A helix-borne glutamate lay at the centre of the site on the target, a HEPN domain-containing protein, where the CDR2 and CDR3 loops of a designed nanobody converged. Nothing was measured here: all structures and effects on binding were computed.

Target sequence: MSPALQKLLEERKIMRIRRDPALVAKEVAAAKADLKDAKESLALKKSKWATIQGYYAMFHSARALLHEKGFREKSHHALLVAVRELYASEIERSLMQEFEHGMYLRQEADYGLKFSERGAQDVIETAEKMLERTKAVLKLK

Starting nanobody sequence: QLQLVESGGGLVQAGGSMRLSCAASRNIDDYIVGWHRQAPGKQRELVAKILVFSTIYADSVKGRFTISRDNTKNTVYLQMNSLKVEDTAVYYCAAGKYFSPPEYWGQGTQVTVSS

Residues are numbered sequentially along each chain, without an antibody scheme. That glutamate, target Glu100, initially formed hydrogen bonds with the backbone of binder residues 52 to 54 and the side chains of binder Ser54 and Tyr98. Each step made substitutions in the current lead, the best nanobody up to that point.

In step 1, the variant carrying Phe53Tyr and Ile56Phe was predicted to be a worse binder than the starting design. In CDR2, Phe53 had rested against target Leu80, Arg84, Met96, Gln97 and Glu100, and Ile56 against target Tyr104. The variant could not be placed reliably on the target, so neither the added hydroxyl nor the added ring could be singled out.

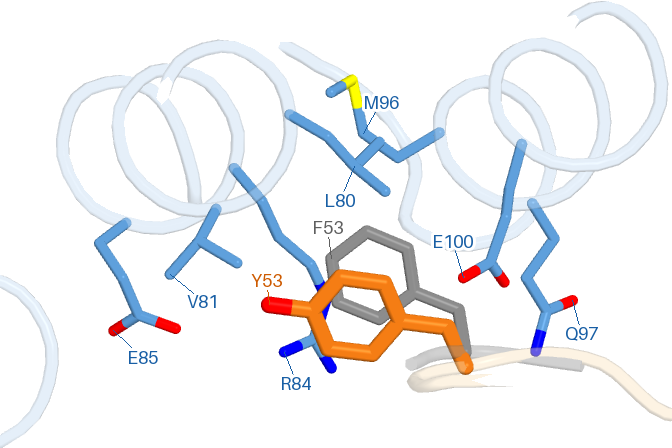
Phe53Tyr is shown with the old side chain in gray, the new one in orange and target residues, including Leu80, Arg84 and Met96, in blue. These views use one predicted model apiece and draw its polar contacts as dashes; the description keeps to bonds found in a majority of the models.

In step 2, Val52His with Ile56Leu was a computed loss for binding. Binder Val52 had bonded to target Glu100 through its backbone, while Ile56 had touched target Tyr104. Again no dependable complex emerged to explain the result, and the starting design remained the current lead.

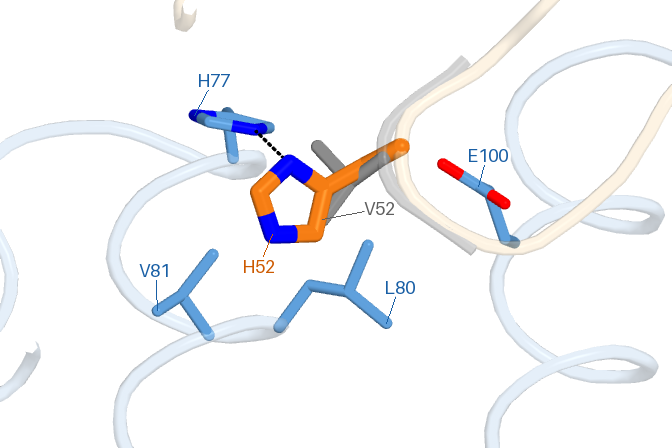
Val52His is shown beside target His77, Leu80, Val81 and Glu100.

With Leu51Met and Val52Thr in place in step 3, the binder was predicted to outbind the current lead, and both substitutions were carried forward. Met51 lay against target Glu100, as leucine had. Thr52, similar in size to valine but bearing a hydroxyl, kept the backbone bond, packed against target His77 and added hydrogen bonds to His77 and Glu100. Because the substitutions came together, neither could take the credit alone.

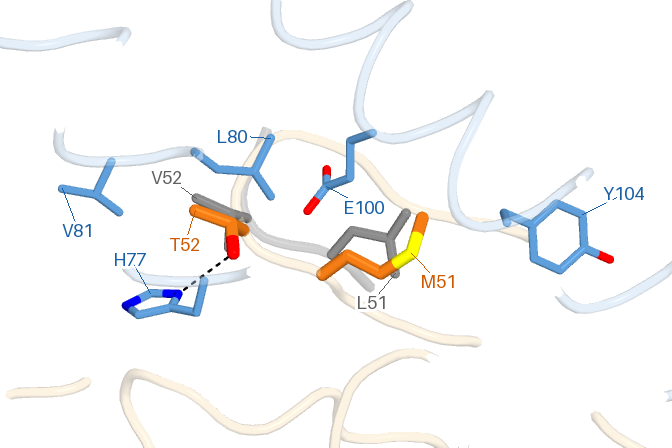
Leu51Met and Val52Thr are shown near target His77, Glu100 and Tyr104.

Asp29Phe, in step 4, seemed binding-neutral in the prediction and was not retained. This CDR1 position exchanged a salt bridge with target Lys7 for packing against target His77 and Val81, while binder Thr52 and Tyr98 lost some contacts. The new nonpolar surface may have roughly repaid those losses.

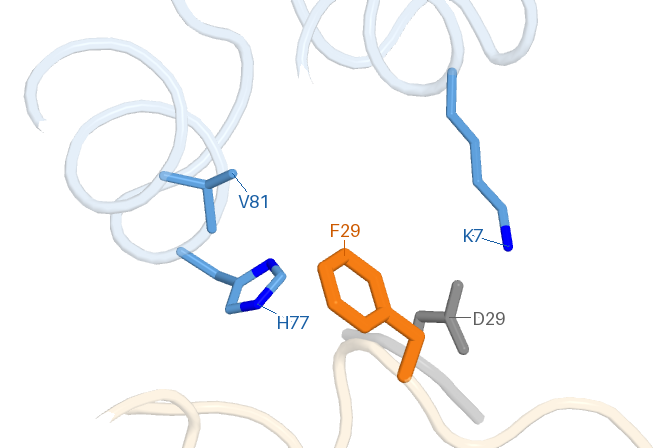
Asp29Phe is shown with target Lys7, His77 and Val81.

The Phe53Trp variant of step 5 was modelled as a worse binder than the current lead. Tryptophan covered much the same patch and reached target Glu100, but lost the contact with target Arg93 and the backbone hydrogen bond to target Gln97. The larger ring probably fitted less comfortably.

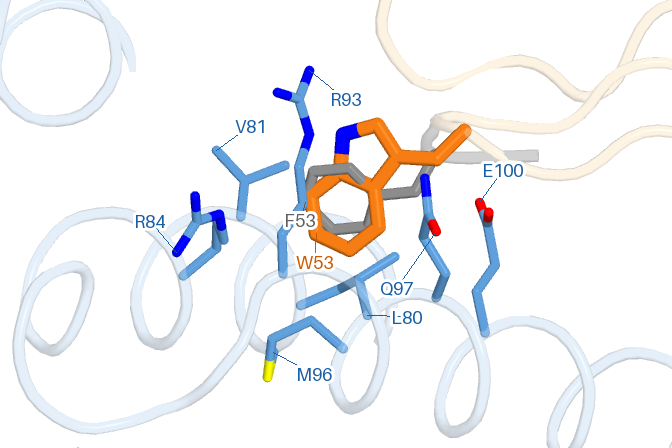
Phe53Trp is shown among target Leu80, Arg84, Arg93, Met96 and Gln97.

In step 6, Tyr98Trp was a predicted gain for binding and entered the current lead. In CDR3, tyrosine had touched target His76, His77, Leu80, Glu100 and Met103 and hydrogen-bonded to Glu100. Tryptophan gave up that bond and the His76 and Leu80 contacts, but extended to target Tyr104 and Gln107. Its broad ring along this helix apparently outweighed the lost hydroxyl.

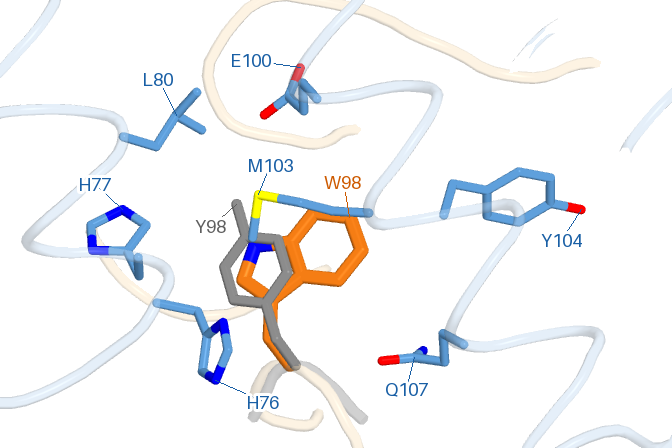
Tyr98Trp is shown against target His77, Glu100, Met103, Tyr104 and Gln107.

With Ser54Val in place in step 7, the binder was expected to outbind the current lead, which it replaced. Serine's side-chain hydrogen bond to target Glu100 disappeared, but valine preserved the backbone bond and packed against target Gln97 and Glu100. Binder Thr52 also recovered a bond to Glu100 lost in the previous step. Even polar residues have nonpolar stems, and covering these may have helped.

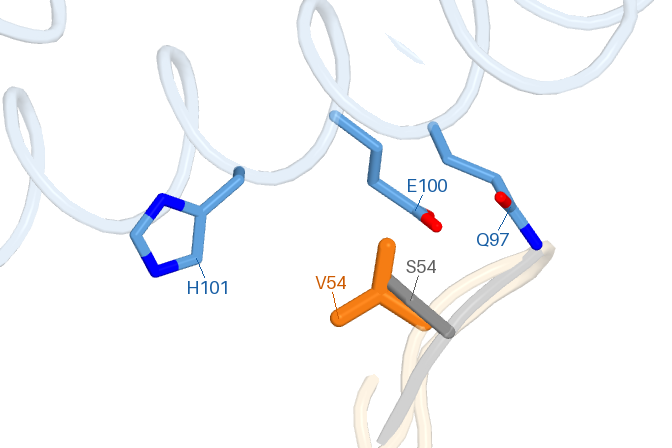
Ser54Val is shown beside target Gln97, Glu100 and His101.

Val54Ala, in step 8, seemed to hurt computed binding. Alanine kept the backbone bond to target Glu100 but no longer packed against it or target Gln97. This supported the inference that valine's extra carbon atoms were useful, and valine stayed.

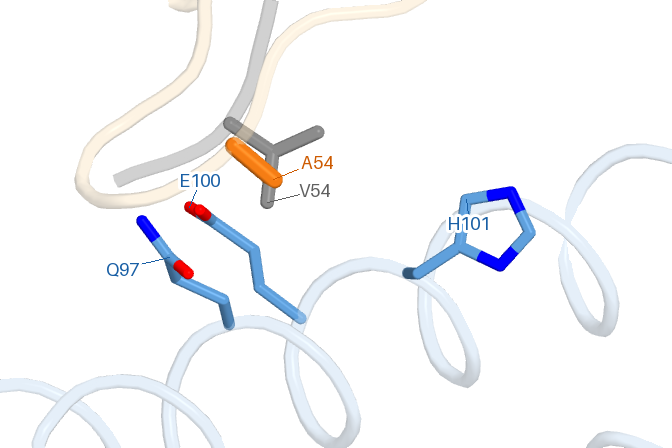
Val54Ala is shown beside target Gln97, Glu100 and His101.

In step 9, the Trp98Phe variant was predicted to be a far worse binder than the current lead. Phenylalanine still met target His77, Glu100 and Met103 but fell short of Tyr104 and Gln107. It offered neither tryptophan's reach nor tyrosine's hydroxyl, suggesting that aromatic character alone was insufficient.

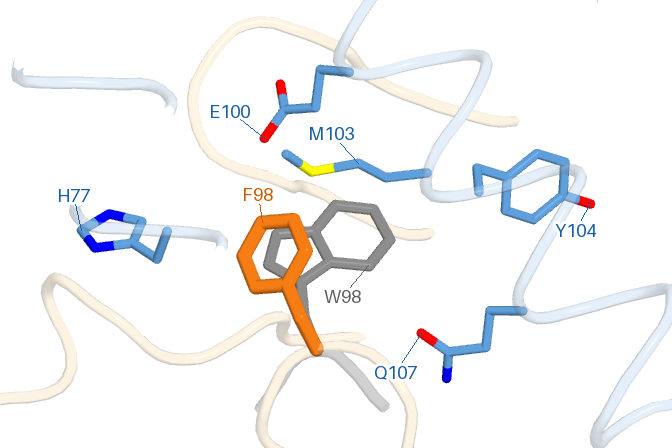
Trp98Phe is shown with target His77, Glu100, Met103, Tyr104 and Gln107.

Phe99Glu, in step 10, was a large loss for modelled binding. This CDR3 phenylalanine had nestled among target Tyr55, His76, Met103, Arg106, Gln107 and Tyr111. Glutamate packed only against His76, bonding to its backbone, and kept its own backbone bond to Tyr111. Binder Trp98 also lost touch with target Tyr104 and Gln107. A carboxylate probably left this pocket underfilled while being costly to strip of water.

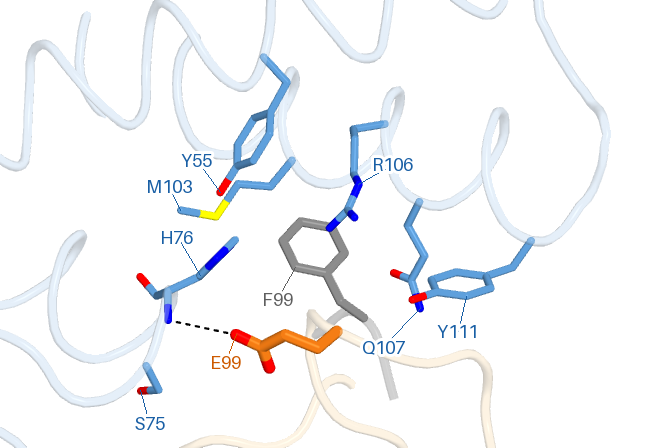
Phe99Glu is shown among target Tyr55, His76, Met103, Arg106 and Tyr111.

With Phe53Lys and Ile56Trp in place in step 11, the binder was predicted to fall far below the current lead. A flexible cation replaced the ring beside target Leu80, Arg84 and Met96, and a bulky ring replaced the isoleucine beside target Tyr104. Repulsion from Arg84 was plausible, but the variant's placement was too uncertain to assign a cause.

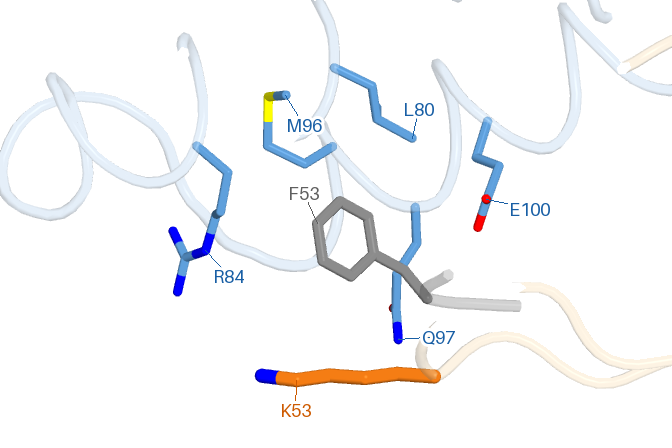
Phe53Lys is shown near target Leu80, Arg84 and Met96, with the variant laid onto the earlier design's pose.

In step 12, Trp98Val seemed to weaken predicted binding. Of tryptophan's partners, valine reached only target Met103, again suggesting a need for a broad side chain. The contacts did not explain why valine cost less than phenylalanine had.

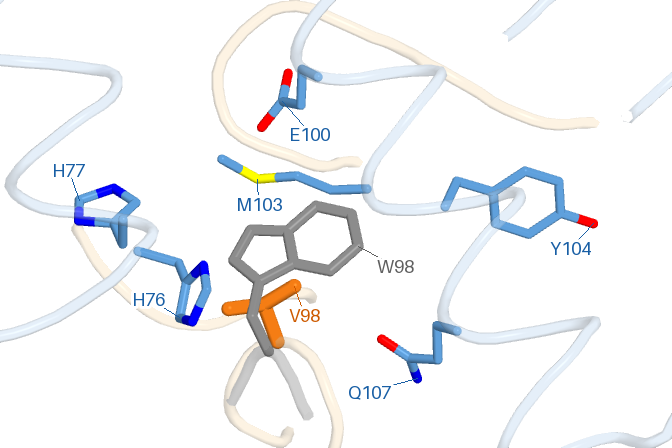
Trp98Val is shown with target His77, Glu100, Met103, Tyr104 and Gln107.

The step 13 variant, combining Thr52Ile and Lys97Tyr, was computed to bind far worse than the current lead. Isoleucine traded threonine's side-chain hydrogen bonds for packing against target His77, Leu80 and Val81. Binder residue 97, in CDR3, only grazed target Gln107 before and after. Crowding at position 52 or an effect on CDR3 shape was possible, but the two could not be separated.

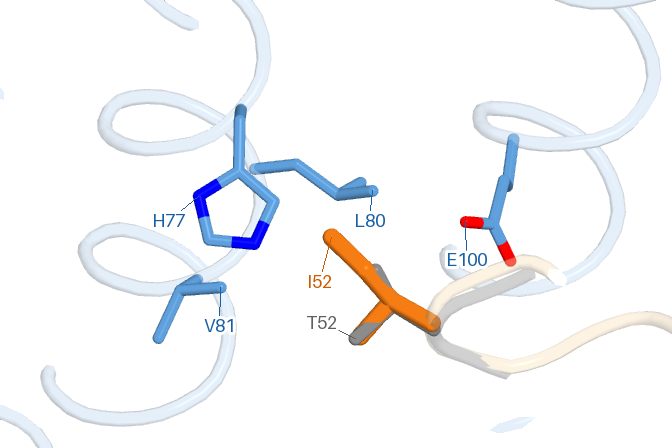
Thr52Ile is shown beside target His77, Leu80, Val81 and Glu100.

In step 14, Phe53Arg with Lys97Tyr was a large predicted loss for binding. The pair removed the ring lying against target Leu80, Arg84, Met96 and Gln97 and altered a binder residue at the edge of the interface. No trustworthy arrangement was obtained, leaving the new contacts unknown.

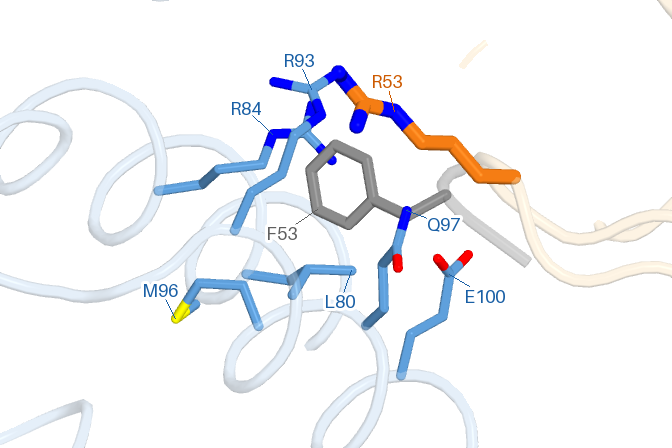
Phe53Arg is shown near target Leu80, Arg84, Arg93 and Met96.

With Phe53Arg alone in step 15, the binder was expected to underperform the current lead by a wide margin. Arginine kept the backbone bond to target Glu100, but lost the packing with target Leu80, Met96 and Gln97 and brought its positive charge close to target Arg84. Binder Thr52, Val54 and Trp98 also shed contacts. Repulsion and lost packing were the likely causes, and this substitution could by itself have accounted for the preceding result.

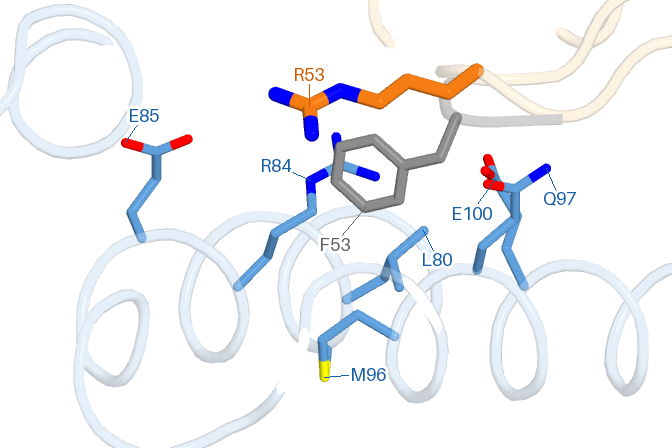
Phe53Arg is shown among target Leu80, Arg84, Glu85, Met96 and Gln97.

Thr52Ala, in step 16, seemed neutral for computed binding, and threonine was retained. Alanine lost the side-chain hydrogen bonds to target His77 and Glu100 while keeping the backbone bond. Those hydroxyl bonds therefore appeared dispensable in this background, a caution against crediting them for the gain in step 3.

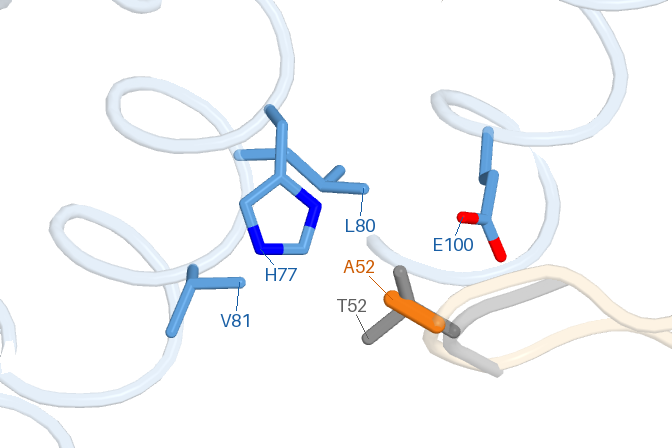
Thr52Ala is shown beside target His77, Leu80, Val81 and Glu100.

The best design overall was that of step 7, carrying Leu51Met, Val52Thr, Ser54Val and Tyr98Trp. It was predicted to bind far better than the starting nanobody, and its interface was modelled with confidence.

Final nanobody sequence: QLQLVESGGGLVQAGGSMRLSCAASRNIDDYIVGWHRQAPGKQRELVAKIMTFVTIYADSVKGRFTISRDNTKNTVYLQMNSLKVEDTAVYYCAAGKWFSPPEYWGQGTQVTVSS

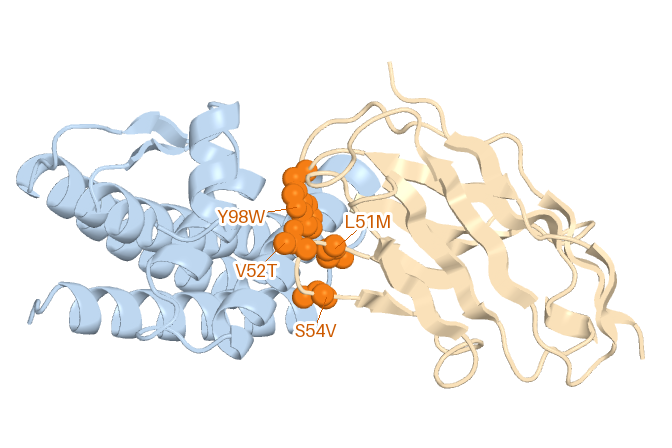
The whole final complex is shown with the target in pale blue, the binder in pale orange and the side chains that differ from the start as orange spheres.

Taken together, the predictions favored a binder whose CDR2 backbone, at positions 52 to 54, hydrogen-bonded to target Glu100, surrounded by well-fitted nonpolar side chains. They preferred phenylalanine at binder position 53 against target Leu80, Arg84 and Met96, valine at 54 against target Gln97 and Glu100, tryptophan at 98 reaching target Tyr104 and Gln107, and phenylalanine at 99 in the pocket lined by target Tyr55 and Met103. Binder position 52 accepted a small residue, threonine or alanine, and position 29 either aspartate or phenylalanine. Binder Met51 and Ile56 both touched target Tyr104 in the final complex, but neither position was varied alone. The predictions disfavored arginine or tryptophan at binder position 53, glutamate at 99, and smaller side chains at 54 or 98.